Mutating an antibody Fv against a dATP/dGTP diphosphohydrolase domain

The target was the dATP/dGTP diphosphohydrolase N-terminal domain-containing protein from a candidate division WWE3 bacterium, or possibly one domain of it.

Target sequence: MTLDDVLALKERHAETWRDQPESYWCARLMQEVGELASALVGDHEHSSDWELAQIASIALNWLELRGDIREVREAKAEDDPR

Starting Fv, with the heavy chain (HC) and light chain (LC) each numbered sequentially: VH: QVQLVQSGAEVKKPGASVKVSCKASGYTFTHHDMNWVRQAPGQGLEWMGNIHPNTGKTNYNEKFKNRVTMTRDTSTSTVYMELSSLRSEDTAVYYCARLYLETFDYWGQGTLVTVSS VL: DIVMTQSPDSLAVSLGERATINCKSSQSLLDDHGETVFLTWYQQKPGQPPKLLIYWASRRASGVPDRFSGSGSGTDFTLTISSLQAEDVAVYYCQNMKSRPYTFGGGTKVEIK

This is the structural model for those sequences.
């Protein structure tokens, strides 16, 4: 459940933030860490579980951006064996 | 295995108070908010409030704010909901429900509170 | 407060046929970033607590059969049972999880015709 939920959030962020630069992903990560801190002391509308899942999804997207995911996808399509 | 086990049914007179317990097991109690939801016979569901078990902070539905108190005991992994100045319309099944990833994923079995003269 | 309105109040459907339940919210249930829809569906059978069915408008909870699907965005939501089974006779509730108070719809009773 938890990993699948993180992957679902990741896919959604990938769709919504597709063309954003690395600095945007970093800014969003920082924002969610602040929200997690608030949630842990009961000062945020969303739970700490939610904020952790958001942090994980953003970090995974950011790591994939740096791993040149576009080239991997294109290479798979061109290498499709008959 | 996550379990939420609630205290037994109660019969109360108007004007009295009731305190329902919900004992959590199978997870780290302090990591997940606990919510209380009630259901009058033959009626829908009504959110009453929640408690953040690590800090004891609460958020109450304004409808109940002056009559409800939610507390917890971290040593026994138990949350409590106390409703005072009971009226006949407070007759309902009271549920505790765990918050996880912005959903109530596990619910207690429910506690029937009957308010009658 | 976000008002949740369900329709119909009750629904009779033949075994194997499609059941459709609608839910409307008085405000958008999209998160502040416009990405996640904070709408949950529950199934409740007599004498039992509600059971989590669908969360984030469209994700099935663990163990929920694939005949259950949720859709919608913003303020208009649908729960669909593609092929009604006898064990699906229950009351279905939608719930706002966007902001407190976490309000519920009035429920839709689904019966076999």
């Amino acid at each position: 459940m938890t990993l699948d939920d993180v992957l679902a959030l990741k896919e959604r962020h990938a769709e919504t933030w597709r063309d954003q630069p690395e600095s945007y992903w970093c800014a969003r990560l920082m924002q969610e860490v602040g929200e997690l801190a608030s949630a842990l002391v009961g000062d945020h509308e969303h739970s700490s579980d939610w904020e952790l899942a958001q942090i994980a999804s953003i970090a995974l997207n950011w790591l994939e951006l740096r791993g040149d995911i576009r080239e991997v996808r294109e290479a798979k399509a061109e290498d499709d064996p008959r | 295995q996550v379990q939420l086990v609630q205290s037994g049914a109660e019969v109360k007179k108007p004007g009295a108070s009731v305190k329902v317990s919900c004992k959590a097991s199978g997870y780290t109690f302090t990591h997940h908010d606990m919510n209380w939801v009630r259901q009058a016979p033959g009626q829908g569901l009504e959110w009453m409030g929640n408690i953040h078990p690590n800090t004891g902070k609460t958020n109450y539905n304004e409808k109940f704010k002056n009559r409800v108190t939610m507390t917890r005991d971290t040593s026994t992994s138990t949350v409590y909901m106390e409703l005072s100045s009971l009226r006949s319309e407070d007759t309902a099944v009271y549920y505790c429900a765990r918050l996880y990833l912005e959903t109530f994923d596990y619910w207690g079995q429910g506690t029937l509170v009957t308010v009658s003269s | 407060d976000i008002v949740m309105t369900q329709s119909p109040d009750s629904l009779a459907v033949s075994l194997g046929e499609r059941a459709t339940i609608n839910c409307k919210s008085s405000q958008s249930l999209l998160d502040d970033h416009g990405e996640t829809v904070f709408l949950t569906w529950y199934q409740q059978k007599p004498g039992q607590p509600p059971k989590l069915l669908i969360y984030w408008a469209s994700r099935r909870a663990s163990g929920v059969p694939d005949r259950f699907s949720g859709s919608g965005s913003g303020t208009d939501f649908t729960l669909t049972i593609s092929s009604l089974q006898a064990e699906d006779v229950a009351v279905y509730y939608c719930q706002n999880m966007k902001s407190r108070p976490y309000t519920f719809g009035g429920g839709t009773k689904v019966e076999i015709k």

All structures and binding outcomes here were predicted from models of the complex, and none was measured.

Design 1 put valine in place of LC Glu35 in CDR-L1. The glutamate lay against the target's Arg12, His13, Thr16 and Trp17, hydrogen bonding to His13, Trp17 and, through its backbone, Arg12. The mutant outperformed the starting Fv in silico and became the parent. Valine gave up those bonds but kept the same neighbors, and LC Ser58 gained a hydrogen bond to Arg12. A compact nonpolar group may suit this patch because it covers the surface without the cost of stripping water from a charge.

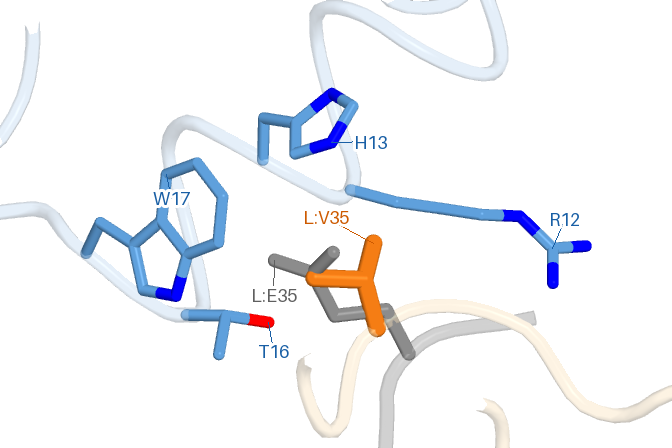
Valine in place of LC Glu35 beside target Arg12, His13, Thr16 and Trp17, with the old side chain gray, the new one orange and target residues blue. These views use one predicted model apiece and draw its polar contacts as dashes; only those that persist from model to model count as bonds in the text.

Design 2 had glutamine in place of both HC Tyr100 and HC Glu102, isoleucine in place of LC Val35, and arginine in place of LC Ser99. On the target, Tyr100 bonded to the Met1 backbone, Glu102 bonded to His46 and Ser47 beside Trp50, Val35 covered the Arg12 patch, and Ser99 grazed Glu45. The design ranked level with the parent, which was kept. Gln100 made only faint contact, Ile35 and Arg99 behaved like their predecessors, and Gln102 bonded to the backbone of target Glu45 and Ser47. A neutral polar group thus seemed tolerable at HC 102, at least in this combination.

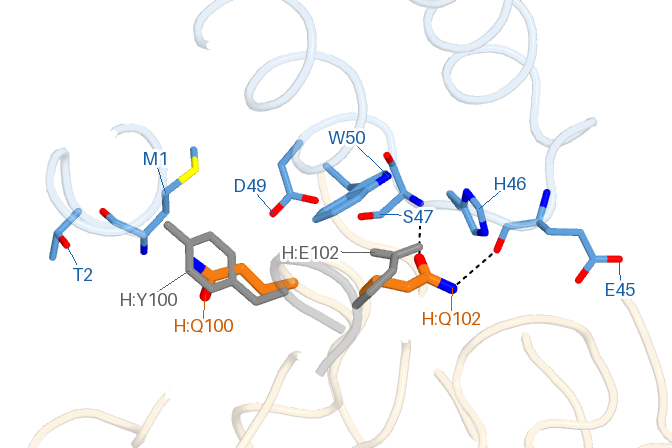
Glutamine in place of HC Glu102 and HC Tyr100, with target Met1, Glu45, His46, Ser47, Asp49 and Trp50.

Design 3 placed threonine where CDR-L2 had LC Arg59, which formed a salt bridge with the target's Asp5, bonded to the Asp4 backbone and touched Ala8. This mutation was predicted to weaken binding and was dropped. Threonine found a hydrogen bond to target Arg12 but lost the arginine's contacts. Reaching this acidic stretch of helix probably required a long, positive side chain.

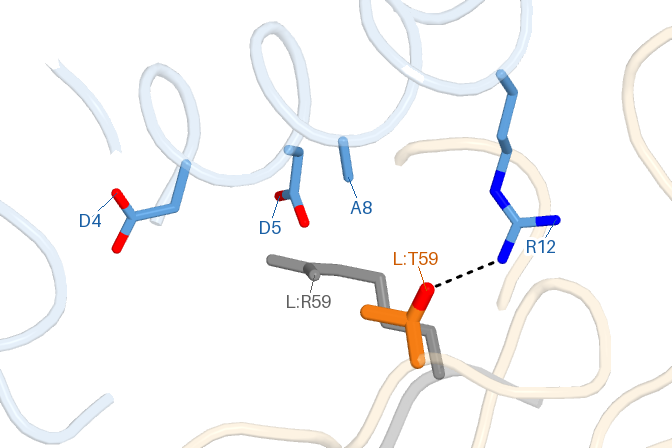
Threonine in place of LC Arg59, with target Asp4, Asp5, Ala8 and Arg12.

Design 4 tried arginine in place of HC Tyr100, the CDR-H3 residue that rested on the target's Met1 and bonded to its backbone. Predicted affinity was essentially unchanged, so the parent stayed. Arginine still touched Met1 without the hydrogen bond, suggesting that this bond to the chain's end mattered little.

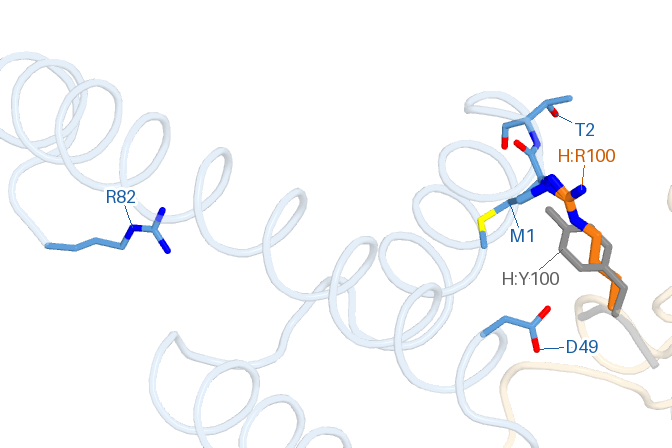
Arginine in place of HC Tyr100, with target Met1, Thr2, Asp49 and Arg82.

Design 5 combined glutamate in place of HC Asn54, valine in place of HC Tyr100, aspartate in place of LC His33, and valine in place of LC Thr36. Asn54 had no lasting target contact. Tyr100 met the target's Met1, His33 lay on Trp17 and bonded to Arg28 and Glu32, and Thr36 touched Trp50. The combination was expected to be a stronger binder and became the parent. Glu54 skimmed target Leu40, Val100 largely withdrew, and Val36 stayed on Trp50. Asp33 kept Trp17 but lost the histidine's bonds and sat near the like-charged Glu32. A nonpolar valine might suit the tryptophan ring, but the contacts did not explain the gain.

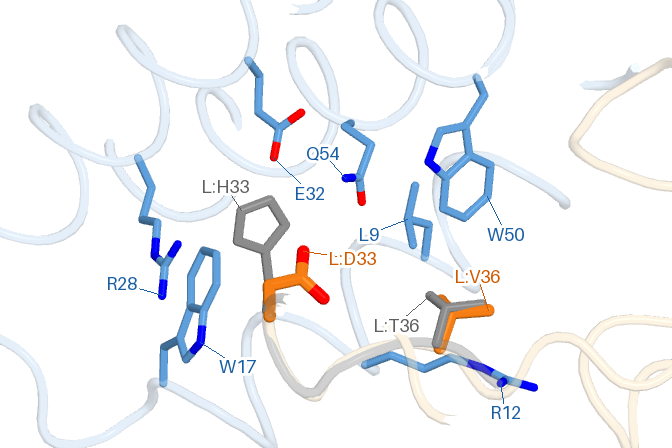
Aspartate in place of LC His33 and valine in place of LC Thr36, with target Trp17, Arg28, Glu32 and Trp50.

Design 6 used leucine in place of HC His32, which leaned against the target's Asp49 from CDR-H1. It performed about like the parent in silico and was not adopted. Leucine made the same contact, so a polar ring was apparently unnecessary there.

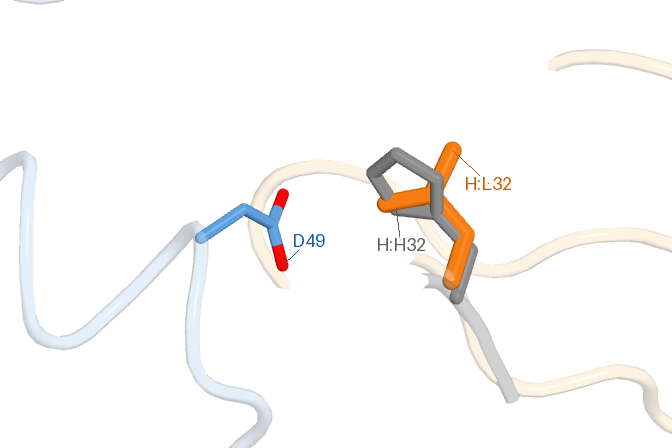
Leucine in place of HC His32, with target Asp49.

Design 7 had threonine in place of LC Ser99, a CDR-L3 residue with no persistent target contact. The ranking hardly moved, and serine was retained. Threonine only brushed the target's Glu45, probably too lightly to matter.

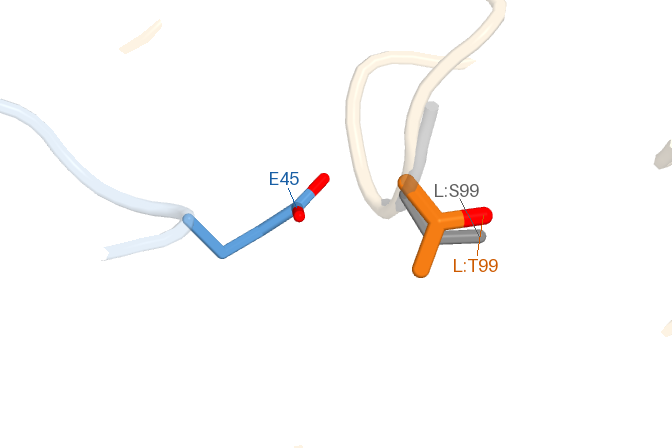
Threonine in place of LC Ser99, with target Glu45.

Design 8 carried alanine in place of HC Glu54, glutamine in place of HC Val100, histidine in place of LC Asp33, and threonine in place of LC Val36. The outgoing HC residues only grazed the target, at Leu40 and at Met1 and Asp49, while the LC pair touched Trp17 and Trp50. Binding was predicted to be about the same, and the parent stood. Ala54 lost contact, Gln100 bonded to the target's Met1 backbone, His33 recovered its bond to Arg28, and Thr36 remained on Trp50. Because both LC mutations of design 5 were reversed here without evident cost, neither could be credited with that earlier gain.

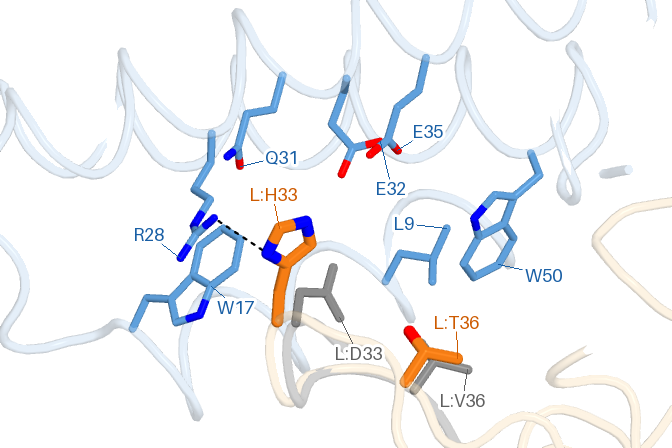
Histidine in place of LC Asp33 and threonine in place of LC Val36, with target Trp17, Arg28, Glu32 and Trp50.

Design 9 put lysine in place of LC Arg100, which in the parent bonded to the backbone of the target's His44. No real change in affinity was expected, and arginine stayed. Lysine bonded through its own backbone to target Glu45. Either long, basic residue seemed acceptable beside this acidic loop.

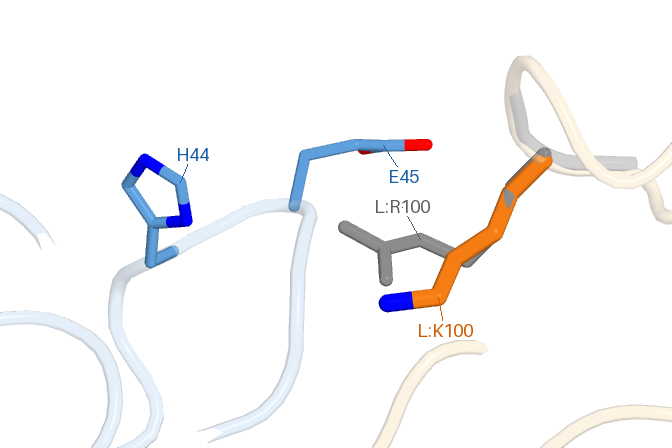
Lysine in place of LC Arg100, with target His44 and Glu45.

Design 10 introduced glycine in place of HC Asp33, phenylalanine in place of HC Leu101, aspartate in place of HC Glu102, and valine in place of LC Arg59. Asp33 made no steady contact. Leu101 touched the target's Met1, Asp5 and Trp50, Glu102 met His46, Ser47 and Trp50, and Arg59 paired with Asp5. The design ranked far lower and was discarded. Gly33 remained out of contact, Asp102 preserved the glutamate's contacts, and Phe101 traded target Asp5 for packing against Asp49 and Ala53. Val59 lost the salt bridge, a likely contributor given design 3, although the other mutations may have deepened the loss.

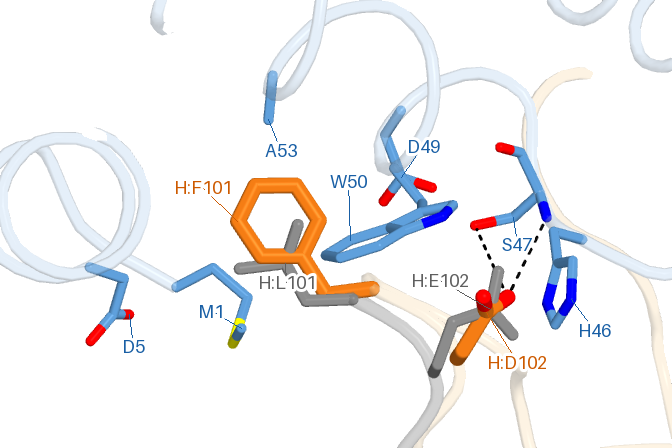
Phenylalanine in place of HC Leu101 and aspartate in place of HC Glu102, with target Met1, Asp5, His46, Ser47, Asp49, Trp50 and Ala53.

Design 11 had phenylalanine in place of HC Leu101, HC Glu102 and LC Val35, plus arginine in place of LC Phe38. Leu101, Glu102 and Phe38 all bordered the target's Trp50, the latter two also touching His46, while Val35 covered the Arg12 patch. It underperformed the parent in silico and was set aside. Phe101 again reached target Ala53, and Phe35 added Leu9. However, Phe102 could not bond to Ser47, and both it and Arg38 lost His46. Extra nonpolar contact apparently failed to make up for a looser hold on that loop.

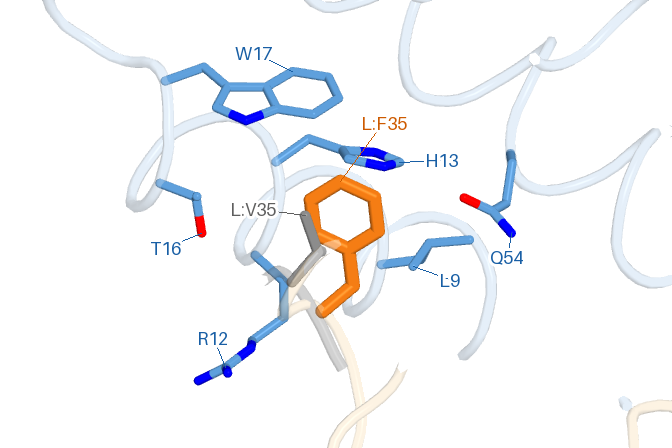
Phenylalanine in place of LC Val35, with target Leu9, Arg12, His13, Thr16 and Trp17.

Design 12 brought asparagine in place of HC His31, phenylalanine in place of LC Val37, aspartate in place of LC Ser58, and serine in place of LC Met97. His31 grazed the target's Ser48, Ser58 hydrogen bonded to Arg12, and the other two had no stable contact. Together the mutations were expected to enhance affinity, and this design became the parent. Asp58 formed a salt bridge with target Arg12, while Asn31, Phe37 and Ser97 touched the target faintly or not at all. Nearby, LC Asp31 came to rest on target Trp50. The new charge pair was a plausible explanation, but it was never tested alone, and indirect effects on loop shape remained possible.

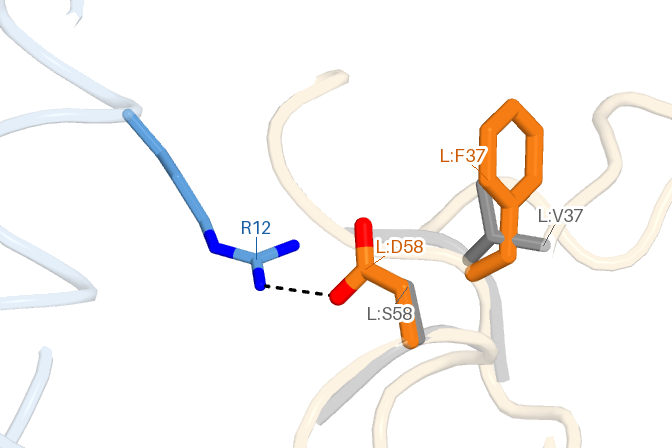
Aspartate in place of LC Ser58 and phenylalanine in place of LC Val37, with target Arg12.

Design 13 tested asparagine in place of HC His32, leucine in place of HC Glu102, glutamate in place of LC Trp56, and lysine in place of LC Ser99. On the target, His32 touched Asp49, Glu102 bonded to His46 and Ser47, Trp56 lay across Asp5, Leu9 and Trp50, and Ser99 brushed Glu45. The result was expected to be a much weaker binder, so the parent was kept. Asn32 and Lys99 made only light contact, and Leu102 stayed against target His46 and Trp50 without hydrogen bonds. Glu56 gained a salt bridge to Arg12 but surrendered the tryptophan's broad packing. The added charge pair probably could not repay these losses.

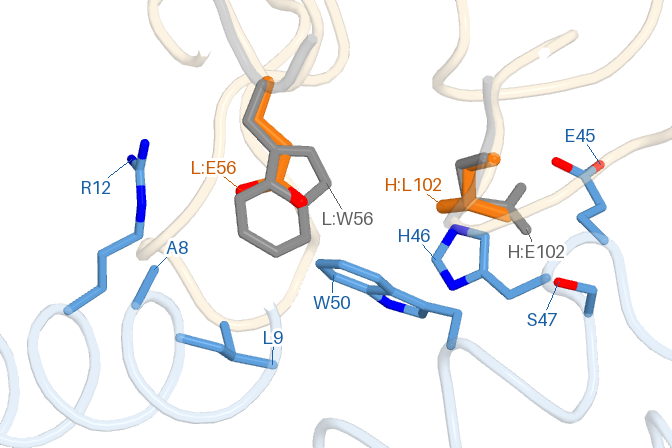
Leucine in place of HC Glu102 and glutamate in place of LC Trp56, with target Leu9, Arg12, His46, Ser47 and Trp50.

Design 14 set isoleucine in place of HC Leu101, phenylalanine in place of HC Glu102, isoleucine in place of LC Tyr55, and leucine in place of LC Trp56. Leu101 and Trp56 both touched the target's Asp5 and Trp50, the framework residue Tyr55 hydrogen bonded to Asp5, and Glu102 held His46 and Ser47. These mutations were predicted to weaken binding greatly and were not carried forward. Ile101 and Leu56 both lost target Asp5, Ile55 scarcely reached it, and Phe102 made no hydrogen bonds. Stripping contacts from Asp5 and the His46 loop together was the likely cause.

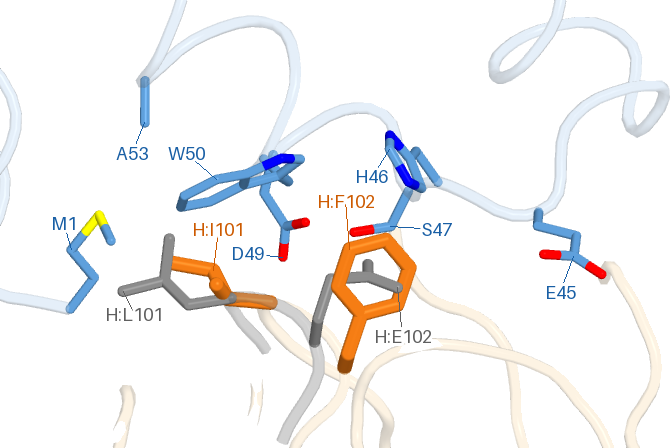
Phenylalanine in place of HC Glu102 and isoleucine in place of HC Leu101, with target Met1, Glu45, His46, Ser47, Asp49 and Trp50.

Design 15 had alanine in place of HC Val100, valine in place of HC Leu101, alanine in place of LC Ser99, and leucine in place of LC Arg100. Val100 and Ser99 were peripheral, Leu101 touched the target's Met1, Asp5 and Trp50, and Arg100 now formed a salt bridge and hydrogen bonds with Glu45. The design ranked lower, leaving the parent in place. Both alanines made little or no contact, the shorter Val101 lost target Asp5 and Trp50, and Leu100 left Glu45 altogether. Either of the last two changes could have accounted for the decline.

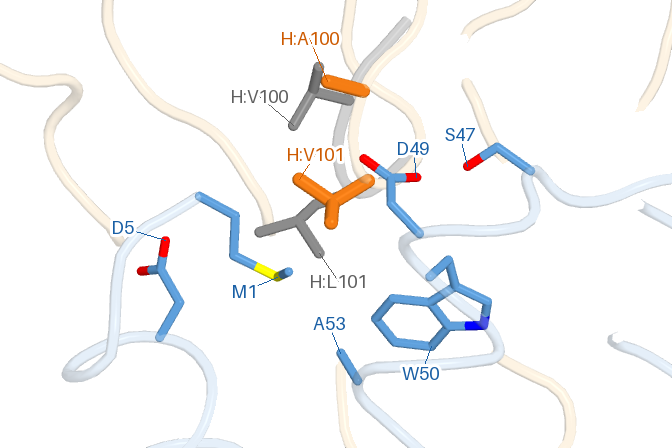
Valine in place of HC Leu101 and alanine in place of HC Val100, with target Met1, Asp5, Asp49 and Trp50.

The best overall was design 12, which also carried the mutations of designs 1 and 5. It ranked far higher than the starting Fv, with a modeled interface of moderate confidence.

Its sequence: VH: QVQLVQSGAEVKKPGASVKVSCKASGYTFTNHDMNWVRQAPGQGLEWMGNIHPETGKTNYNEKFKNRVTMTRDTSTSTVYMELSSLRSEDTAVYYCARLVLETFDYWGQGTLVTVSS VL: DIVMTQSPDSLAVSLGERATINCKSSQSLLDDDGVVFFLTWYQQKPGQPPKLLIYWADRRASGVPDRFSGSGSGTDFTLTISSLQAEDVAVYYCQNSKSRPYTFGGGTKVEIK

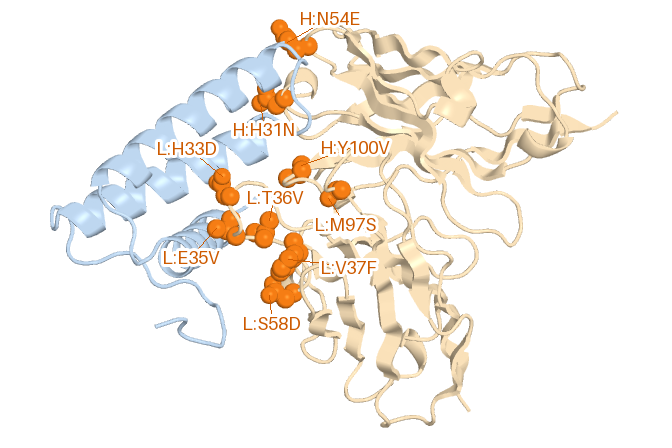
The final complex, with the target pale blue, the binder pale orange and side chains that differ from the start as orange spheres.

The predictions favored charges matched to the target's first helix: LC Arg59, alongside LC Tyr55, at target Asp5, and probably LC Asp58 at target Arg12. They favored a compact nonpolar residue at LC 35 against target Arg12, His13 and Thr16. Of these preferences, only those at LC 35 and 59 rested on single mutations. Around target Trp50, the leading designs kept the nonpolar and aromatic group of HC Leu101, LC Phe38 and LC Trp56. The target loop from Glu45 to Ser47 appeared to want a hydrogen-bonding side chain at HC 102 and a basic one at LC 100. HC His52, Thr55 and Lys57 held the target from Ala39 to Asp43 but were never varied, whereas HC 32, HC 100 and LC 99 tolerated the substitutions tried alone.

The clearest thing to avoid was a short, neutral residue at LC 59. Designs that made HC 102 or LC 100 nonpolar, or replaced HC Leu101, LC Phe38, LC Tyr55 or LC Trp56, also ranked lower, though always with other mutations sharing the blame.